# Side-chain swaps in a minibinder against a Vitis ubiquitin-like protease family protein

The target is a ubiquitin-like protease family profile domain-containing protein from Vitis, or possibly one domain of it.

Target sequence: MFVRDVFNIDNPHVILPNVEDSHSLSTLESLVVAYVFDVSLDKSELLVNFQYEHANRADFLTLGPRQELLDVIINVFACKLNNFENKFKGIWPTRCYLPTTFAQIILHGGRKLATATKMFTHIIKHMDEMNDCDKLYIPMHDACSDHWYLCVINLHQRIIHILDSLPSIERDDMRTSSVRTMVEECAHFFNLNGHLKNLSSVPIERPTWVDVQANGWDCGVHVINHMRRSDFMDSSSTPSHWDSTAIRHKLAIELLLDDENSEKAIILDKVQNHAKIKRRRV

Starting binder sequence: DDDDDDNRRAFRKLMEKLKKKMKRFMEHMGSKFKRFMERFKRRFNRDDDDGDDKDDLKEELEFFLEFFLLRLLIRLRSFKFQFEEAMLRFQRR

Structure prediction before any mutation:
């Protein structure tokens, strides 16, 4: 592509946004986005309902452009990913995705650990989870900077990765220390035979392939993207173009249209009705 | 003095951001409480008079309330950290 070709109005590579490309939304997907992010609609309307996590329109508005994600969005996405992993339980080693409260309770709930243990046992029992896992995905929150990052414990390879899209000279040591503390408490908390024993000696590494966020609002989106990243993806490649708005729209669509979302059928009816009303307003 | 005006404006913007985050969190916690109570009422009103079912319901309610309160406490501590950091930055300028 030459500069001359880019500025040619007849050049097929200079195309209006409504022309199909690999990242364009289908008609249904566009209608879903229009419905979800319509600020004139009831913000308390339930849009996603999974067994243990739910999200309303107010929560989904944090997936809007330039918004910092509410932890709820990370939690419903973790639920979605666990539901997918449950399809393969007993067939091959799976991934376990923990809620945002897991690390927070371990790091900050200390004197109430016995109560927290009961709560996590209840949650994990319904996730059908830890004895069959290859990897644990644990969202981490740095409260001082209000920053989301991700801890991935690879149980078979015996390595811990910190996936942090905004590394910070001021905070990195504290974030690594928080991960070490959380991992050491996991061994006590789960009392799992074999898998979590001796984690105190497991190295913690920060892989070099992790994208660095260019803005102050996408850290939660990077966490979700890392949680769903394929094990077989080329970890050495330069990341594709980061289109924050497009990624956020795709995440919202993935959550609403998930087959495990009990609100899906109701919401799709409302999406169609919303589209009819908008056409009449012209 | 112009630096003082800019510092004050940045502080106000950060405070409004923190208020918005807390409001969204409290709204979500209210929704979570409502959803739990709807499920709890459904199970409590079943025709099954098995006493073990009632003991299970009591245990679930206790666990929910403990988790609900602990999550509130953790979020309040996080909000406090963010507020204190904002105050330190404002005072240094």
């Amino acid at each position: 592509m030459f500069v001359r070709d880019v500025f040619n109005i007849d050049n097929p590579h200079v195309i209006l946004p409504n022309v199909e490309d690999s990242h364009s939304l289908s008609t249904l997907e566009s209608l879903v986005v229009a419905y979800v992010f319509d600020v004139s609609l009831d913000k308390s309307e339930l849009l996603v309902n999974f067994q243990y996590e739910h999200a309303n329109r107010a929560d989904f508005l944090t997936l809007g452009p330039r918004q910092e994600l509410l932890d709820v969005i990370i939690n419903v996405f973790a639920c979605k990913l666990n539901n997918f992993e449950n399809k393969f339980k007993g067939i091959w080693p799976t991934r376990c995705y923990l809620p945002t409260t897991f690390a927070q309770i371990i790091l900050h709930g200390g004197r109430k650990l016995a109560t927290a243990t009961k709560m996590f046992t209840h949650i994990i029992k319904h996730m059908d989870e830890m004895n069959d896992c290859d990897k644990l995905y644990i969202p981490m929150h740095d409260a001082c900077s209000d920053h989301w990052y991700l801890c991935v414990i690879n149980l078979h390879q015996r390595i811990i990765h910190i996936l942090d899209s905004l590394p910070s000279i001021e905070r990195d040591d504290m974030r690594t220390s928080s991960v070490r503390t959380m991992v050491e408490e996991c061994a006590h908390f789960f009392n799992l035979n074999g898998h979590l024993k001796n984690l105190s000696s497991v190295p913690i590494e920060r892989p070099t392939w992790v994208d660095v966020q260019a803005n102050g609002w996408d850290c939660g989106v990077h966490v979700i993207n890392h949680m769903r990243r394929s094990d077989f993806m080329d970890s050495s490649s330069t990341p594709s173009h980061w289109d924050s708005t497009a990624i956020r729209h795709k995440l919202a669509i993935e959550l609403l249209l998930d087959d495990e979302n009990s609100e899906k059928a109701i919401i799709l009816d409302k999406v169609q009705n919303h589209a009819k009303i908008k056409r009449r307003r012209v | 003095d112009d630096d003082d005006d800019d510092n004050r404006r940045a502080f106000r913007k950060l405070m409004e951001k923190l208020k918005k985050k807390m409001k969204r969190f409290m709204e979500h916690m209210g929704s979570k409480f409502k959803r739990f109570m709807e499920r709890f009422k459904r199970r409590f009103n079943r025709d099954d008079d098995d006493g073990d079912d009632k003991d299970d319901l009591k245990e679930e309610l206790e666990f929910f309330l403990e988790f609900f309160l602990l999550r509130l406490l953790i979020r309040l501590r996080s909000f406090k950290f963010q507020f204190e950091e904002a105050m330190l930055r404002f005072q240094r300028r």

All structures and effects on binding described here come from computational prediction, and none from a laboratory measurement.

## Helix 2 and the target surface facing it

The first mutant pairs F67G with R75K in the binder's second helix, and its predicted effect on binding is negligible. The starting design has no reliably placed binding mode, so there are no old contacts to compare. In the mutant, G67 only grazes the target's M119, while K75 forms a salt bridge with the target's D71. A plausible charge pair does not by itself make a better design, and the starting sequence remains the running best.

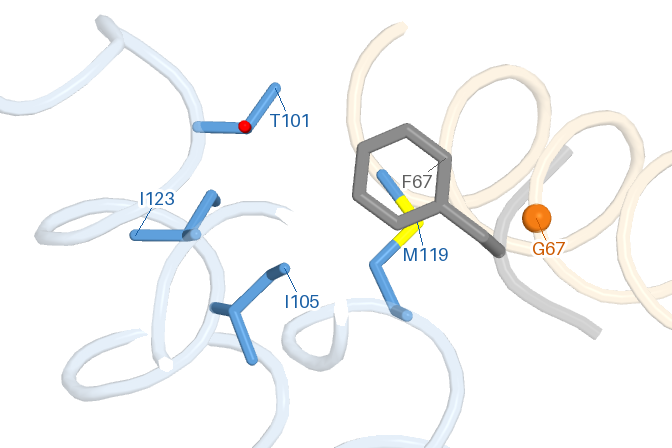
The binder's F67G swap, with the old side chain in gray, the new residue in orange and target residues T101, I105, M119 and I123 in blue. Throughout, dashed lines are the polar contacts of just the one model drawn; only those that persist from model to model count as bonds in the text.

Once R77K is made, the binder is predicted to hold the target much as before. This helix 2 swap trades one long, positive side chain for another, and the binder's placement is uncertain with either. We keep R77.

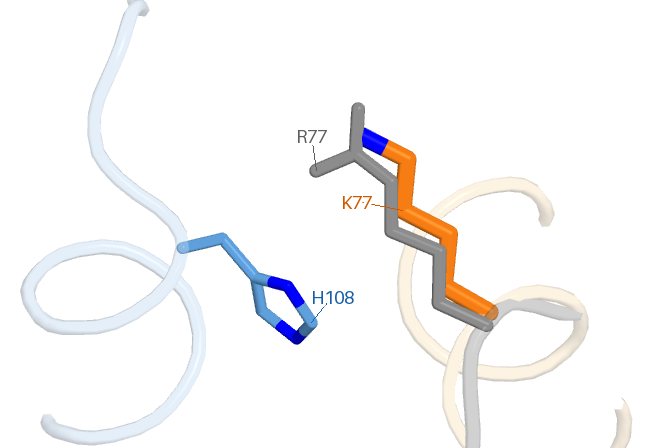
The binder's R77K swap, shown with target residue H108.

If we introduce F67M, we can expect steady binding. The flexible, nonpolar methionine rests against the target's M119, which glycine hardly reaches. Since neither mutant improves on the start, position 67 is probably not what limits the design at this stage, and F67 stays.

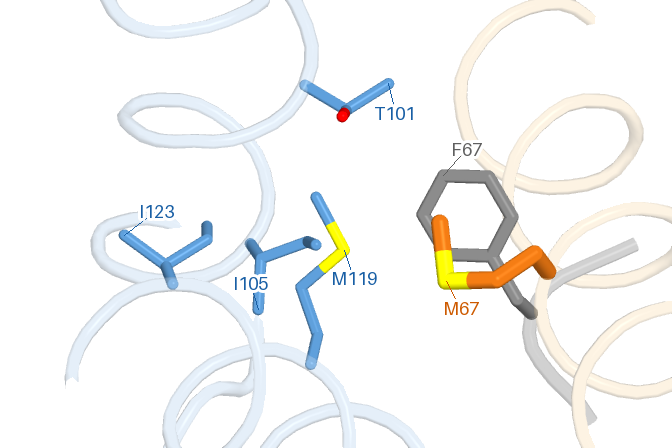
The binder's F67M swap among target residues T101, I105, M119 and I123.

For F81I, farther along helix 2, the prediction is strongly favorable. Where the F81 design has no dependable pose, I81 nestles against the target's A143 and C144. These small loop residues may accommodate a compact, branched side chain more easily than a broad aromatic ring. This mutant becomes the running best.

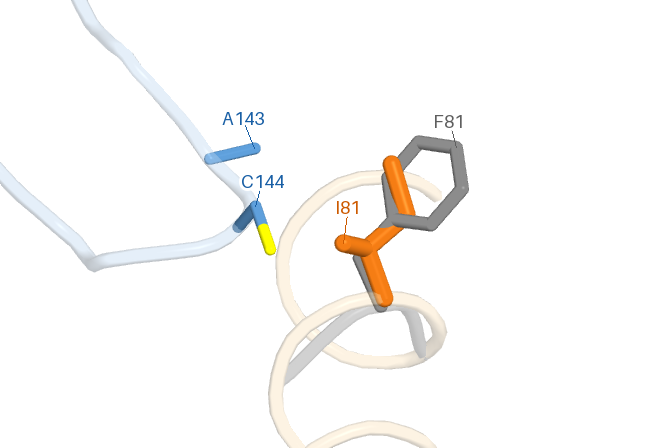
The binder's F81I swap beside target residues A143 and C144.

## Helix 1 and its partner helix

Once F25W is added in helix 1, the binder is predicted to grip the target more tightly. F25 lies against the target's L70, and W25 keeps that contact while adding a hydrogen bond to the target's D71. Tryptophan has a ring NH that phenylalanine lacks, which likely suits a spot where a nonpolar residue adjoins an acidic one. The binder's K32 also gains a salt bridge to the target's E53. We carry F25W forward with F81I.

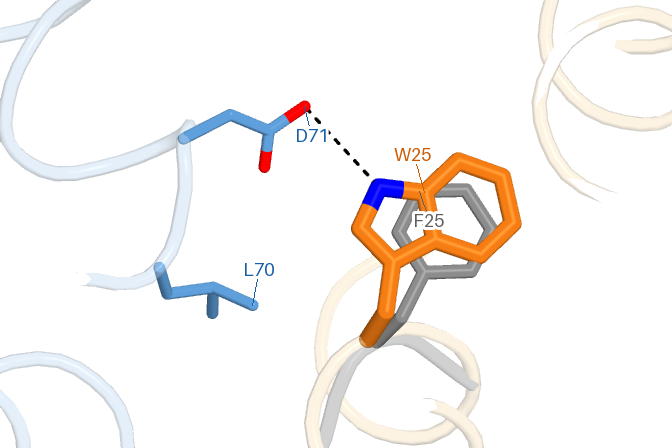
The binder's F25W swap beside target residues L70 and D71.

If we introduce R39F in helix 1 and L70V in helix 2, we can expect looser binding. Binder position 39 makes no lasting contact with the target as either residue. The binder's V70 touches the target's I105 and M119, just as its leucine does. Elsewhere, binder R24 and S31 lose their hydrogen bonds to target Q67 and H54, although binder E85 gains contact with target C144.

Valine is shorter than leucine and less suited to a helix, and phenylalanine may be a poor replacement for a charge away from the interface. Either could shift the binder, but this mutant cannot tell us which. Both swaps are dropped.

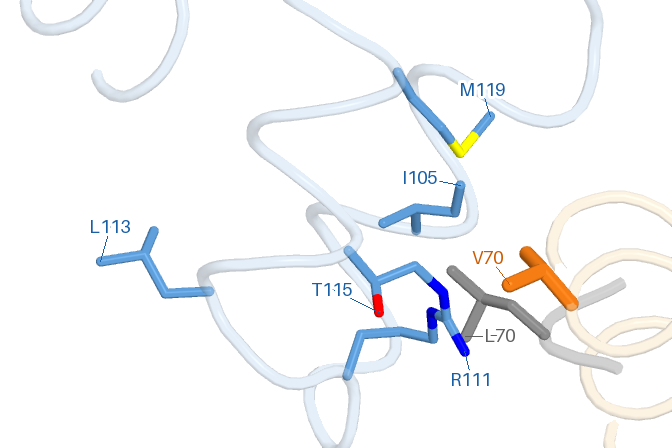
The binder's L70V swap, with target residues including I105, T115 and M119.

For K21I with R24K, both in helix 1, the predicted effect is strongly unfavorable. In the running best, K21 lies along the target's E68 and forms salt bridges with both E68 and D146. R24 rests on the target's T62 and hydrogen-bonds to its Q67. The mutant can no longer be placed with confidence. Removing a positive charge from between acidic residues is a likely cause, though R24K may contribute, and we keep neither swap.

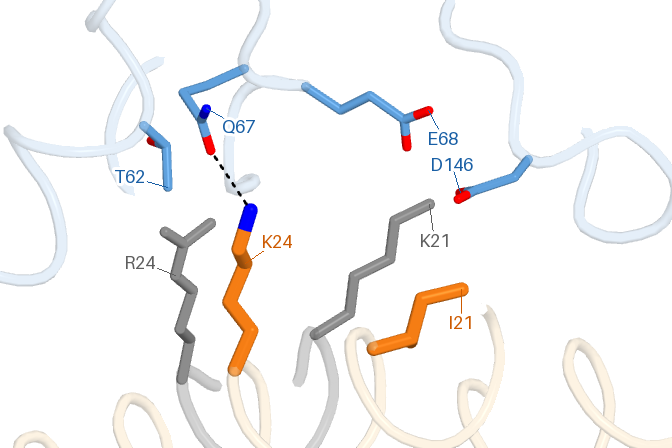
The binder's K21I and R24K swaps, with target residues T62, Q67, E68 and D146.

Once I74N and R77Y are made in helix 2, the modelled binder holds the target far more loosely. I74 sits against the target's Q104, I105 and H108, whereas N74 retains only Q104. Y77 leans on H108, which R77 only brushes. Binder E85 gains contact with target C144, but binder R35 loses its hydrogen bond to target N49, and binder F67 leaves target T101.

A reasonable inference is that small, polar asparagine covers this target helix poorly and that the tyrosine cannot compensate. The swaps are not tested separately, and both are discarded.

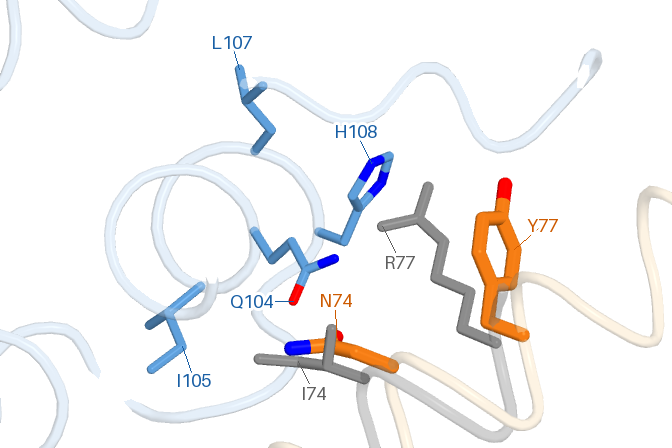
The binder's I74N and R77Y swaps, with target residues Q104, I105, L107 and H108.

If we introduce H28N in helix 1 and I81V in helix 2, the prediction is much looser binding. H28 fits against the target's H54, D59 and V72 and hydrogen-bonds to D59, while N28 reaches only the target's L70. V81 keeps target C144 but loses A143. The binder's W25 also comes off target L70, and its R24 loses the bond to target Q67. Both swaps shrink a side chain that is in contact with the target, so either may be responsible. H28 and I81 stay.

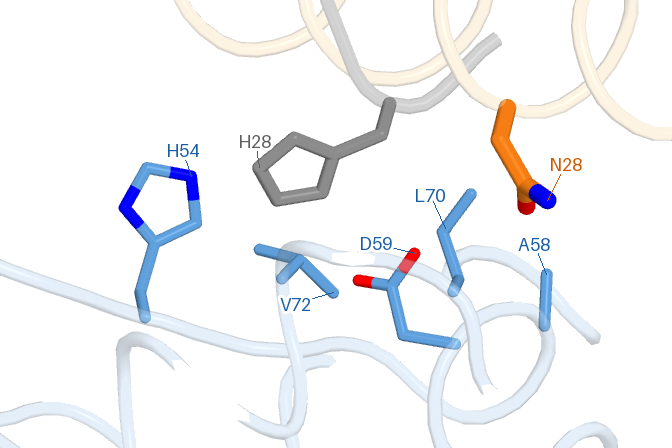
The binder's H28N swap among target residues H54, A58, D59, L70 and V72.

For K17E in helix 1 with R77H in helix 2, the predicted effect is unfavorable. K17 forms a salt bridge with the target's E68, whereas E17 finds no stable partner. H77 makes fuller contact with target H108 than arginine does, and binder S31 loses its hydrogen bond to target H54. Placing a negative charge near E68 seems the likelier problem, although the pairing leaves that unproven. The running best is unchanged.

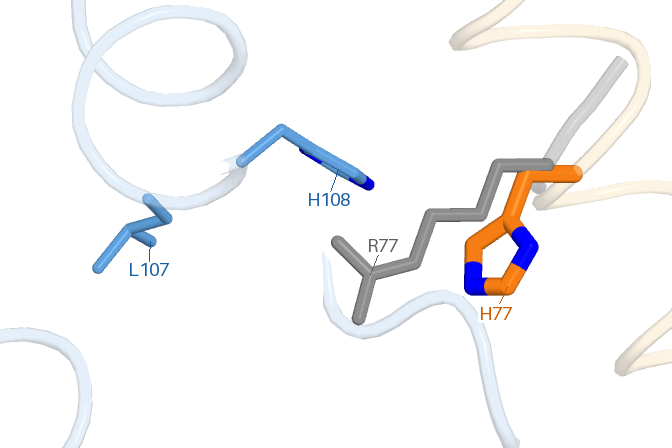
The binder's R77H swap beside target residues L107 and H108.

## Around the target's H108 and A143

Once S78I and Q82M are made in helix 2, the binder is expected to bind more tightly. S78 only skims the target's H141 and A143, while I78 settles against its Q104 and H108. M82 keeps the contact that Q82 makes with target D146 and adds A143. Binder K17 now lies against target E68, I74 reaches target G109, and R89 hydrogen-bonds to the backbone of target C144, while F67 loses target T101.

The added nonpolar surface probably fills the space between helix 2 and the target more completely. The credit belongs to the pair, and both swaps join the running best.

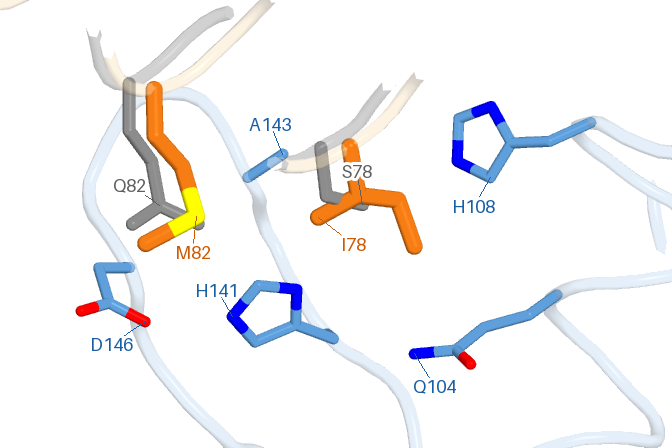
The binder's S78I and Q82M swaps, with target residues Q104, H108, H141, A143 and D146.

If we introduce I74V, the computed binding holds steady. Valine gives up the target's G109 but keeps Q104, I105 and H108, and binder F67 picks up target I105. Set beside the mutant containing N74, this suggests that nonpolar character matters more here than exact length. With no clear gain, we retain I74.

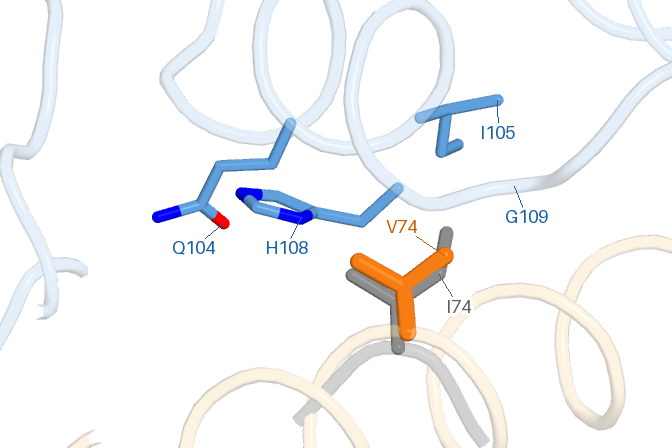
The binder's I74V swap, with target residues Q104, I105, H108 and G109.

For L73E with R77K, both in helix 2, the prediction is essentially no effect. Neither leucine nor glutamate at position 73 engages the target consistently. In the running best, R77 hydrogen-bonds to the backbone of target H108, and lysine does the same. The preserved contact fits the neutral result, and neither swap is carried forward.

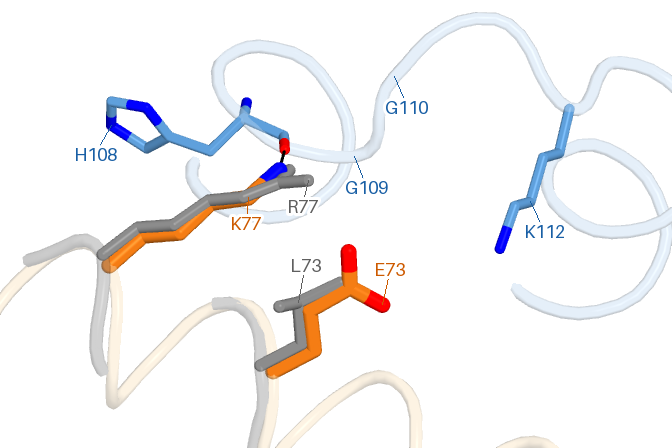
The binder's L73E and R77K swaps, with target residues H108, G109, G110 and K112.

## Helix 1 beside the target's T62

Once R24A is made, the binder is predicted to bind about as well as before. R24 rests on the target's T62, while alanine loses that contact and only grazes the target's L70. The long side chain therefore seems dispensable in this design. That points toward K21I as the costly half of the earlier K21I and R24K mutant, though both the background and the replacement differ. R24 stays.

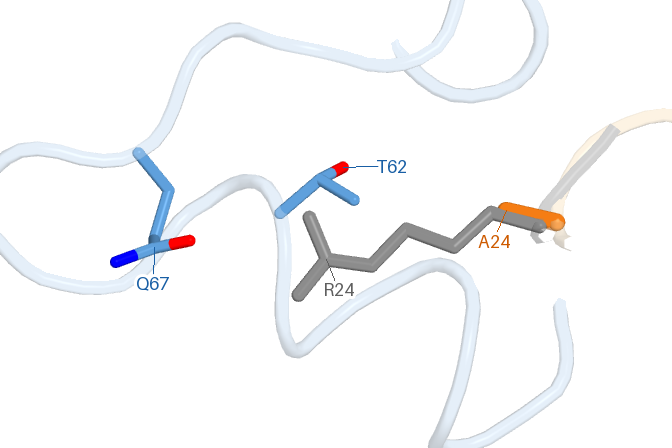
The binder's R24A swap, shown with target residues T62 and Q67.

## The whole interface

The best design overall carries F25W, S78I, F81I and Q82M. It is predicted to bind far better than the start, with a confidently modelled interface.

Final binder sequence: DDDDDDNRRAFRKLMEKLKKKMKRWMEHMGSKFKRFMERFKRRFNRDDDDGDDKDDLKEELEFFLEFFLLRLLIRLRIFKIMFEEAMLRFQRR

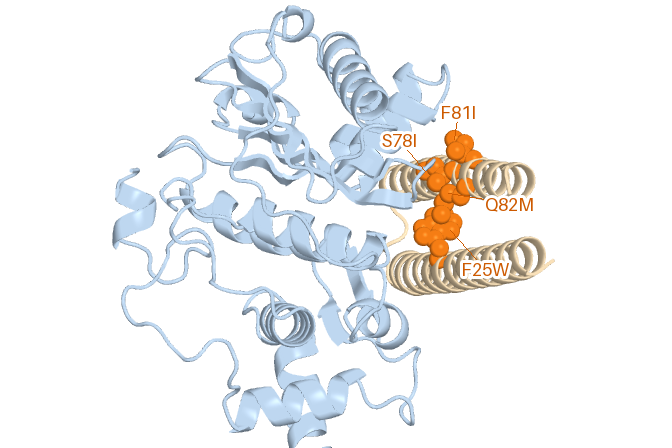
The final complex, with the target in pale blue, the binder in pale orange and the side chains that differ from the start as orange spheres.

On binder helix 2, the predictions favor aliphatic side chains. The clearest case is isoleucine at 81, against the target's A143 and C144. Isoleucine at 78 and methionine at 82 help as a pair, and either isoleucine or valine at 74 covers target Q104, I105 and H108. The binder's F63, F67 and L70 extend this nonpolar face to target M119.

On helix 1, the predictions favor more polar chemistry: tryptophan at 25 to meet target L70 and D71, histidine at 28 to bond with target D59, and lysines at 17 and 21 for target E68, with K21 also reaching D146. The support for positions 17, 21 and 28 comes from contacts and paired swaps, so it is less direct.

Binder positions 24, 73 and 77 tolerate alanine, glutamate and lysine, respectively. The paired mutants argue against removing or reversing the positive charges near target E68, making binder position 74 polar, or shortening the binder's side chains at 28, 70 and 81.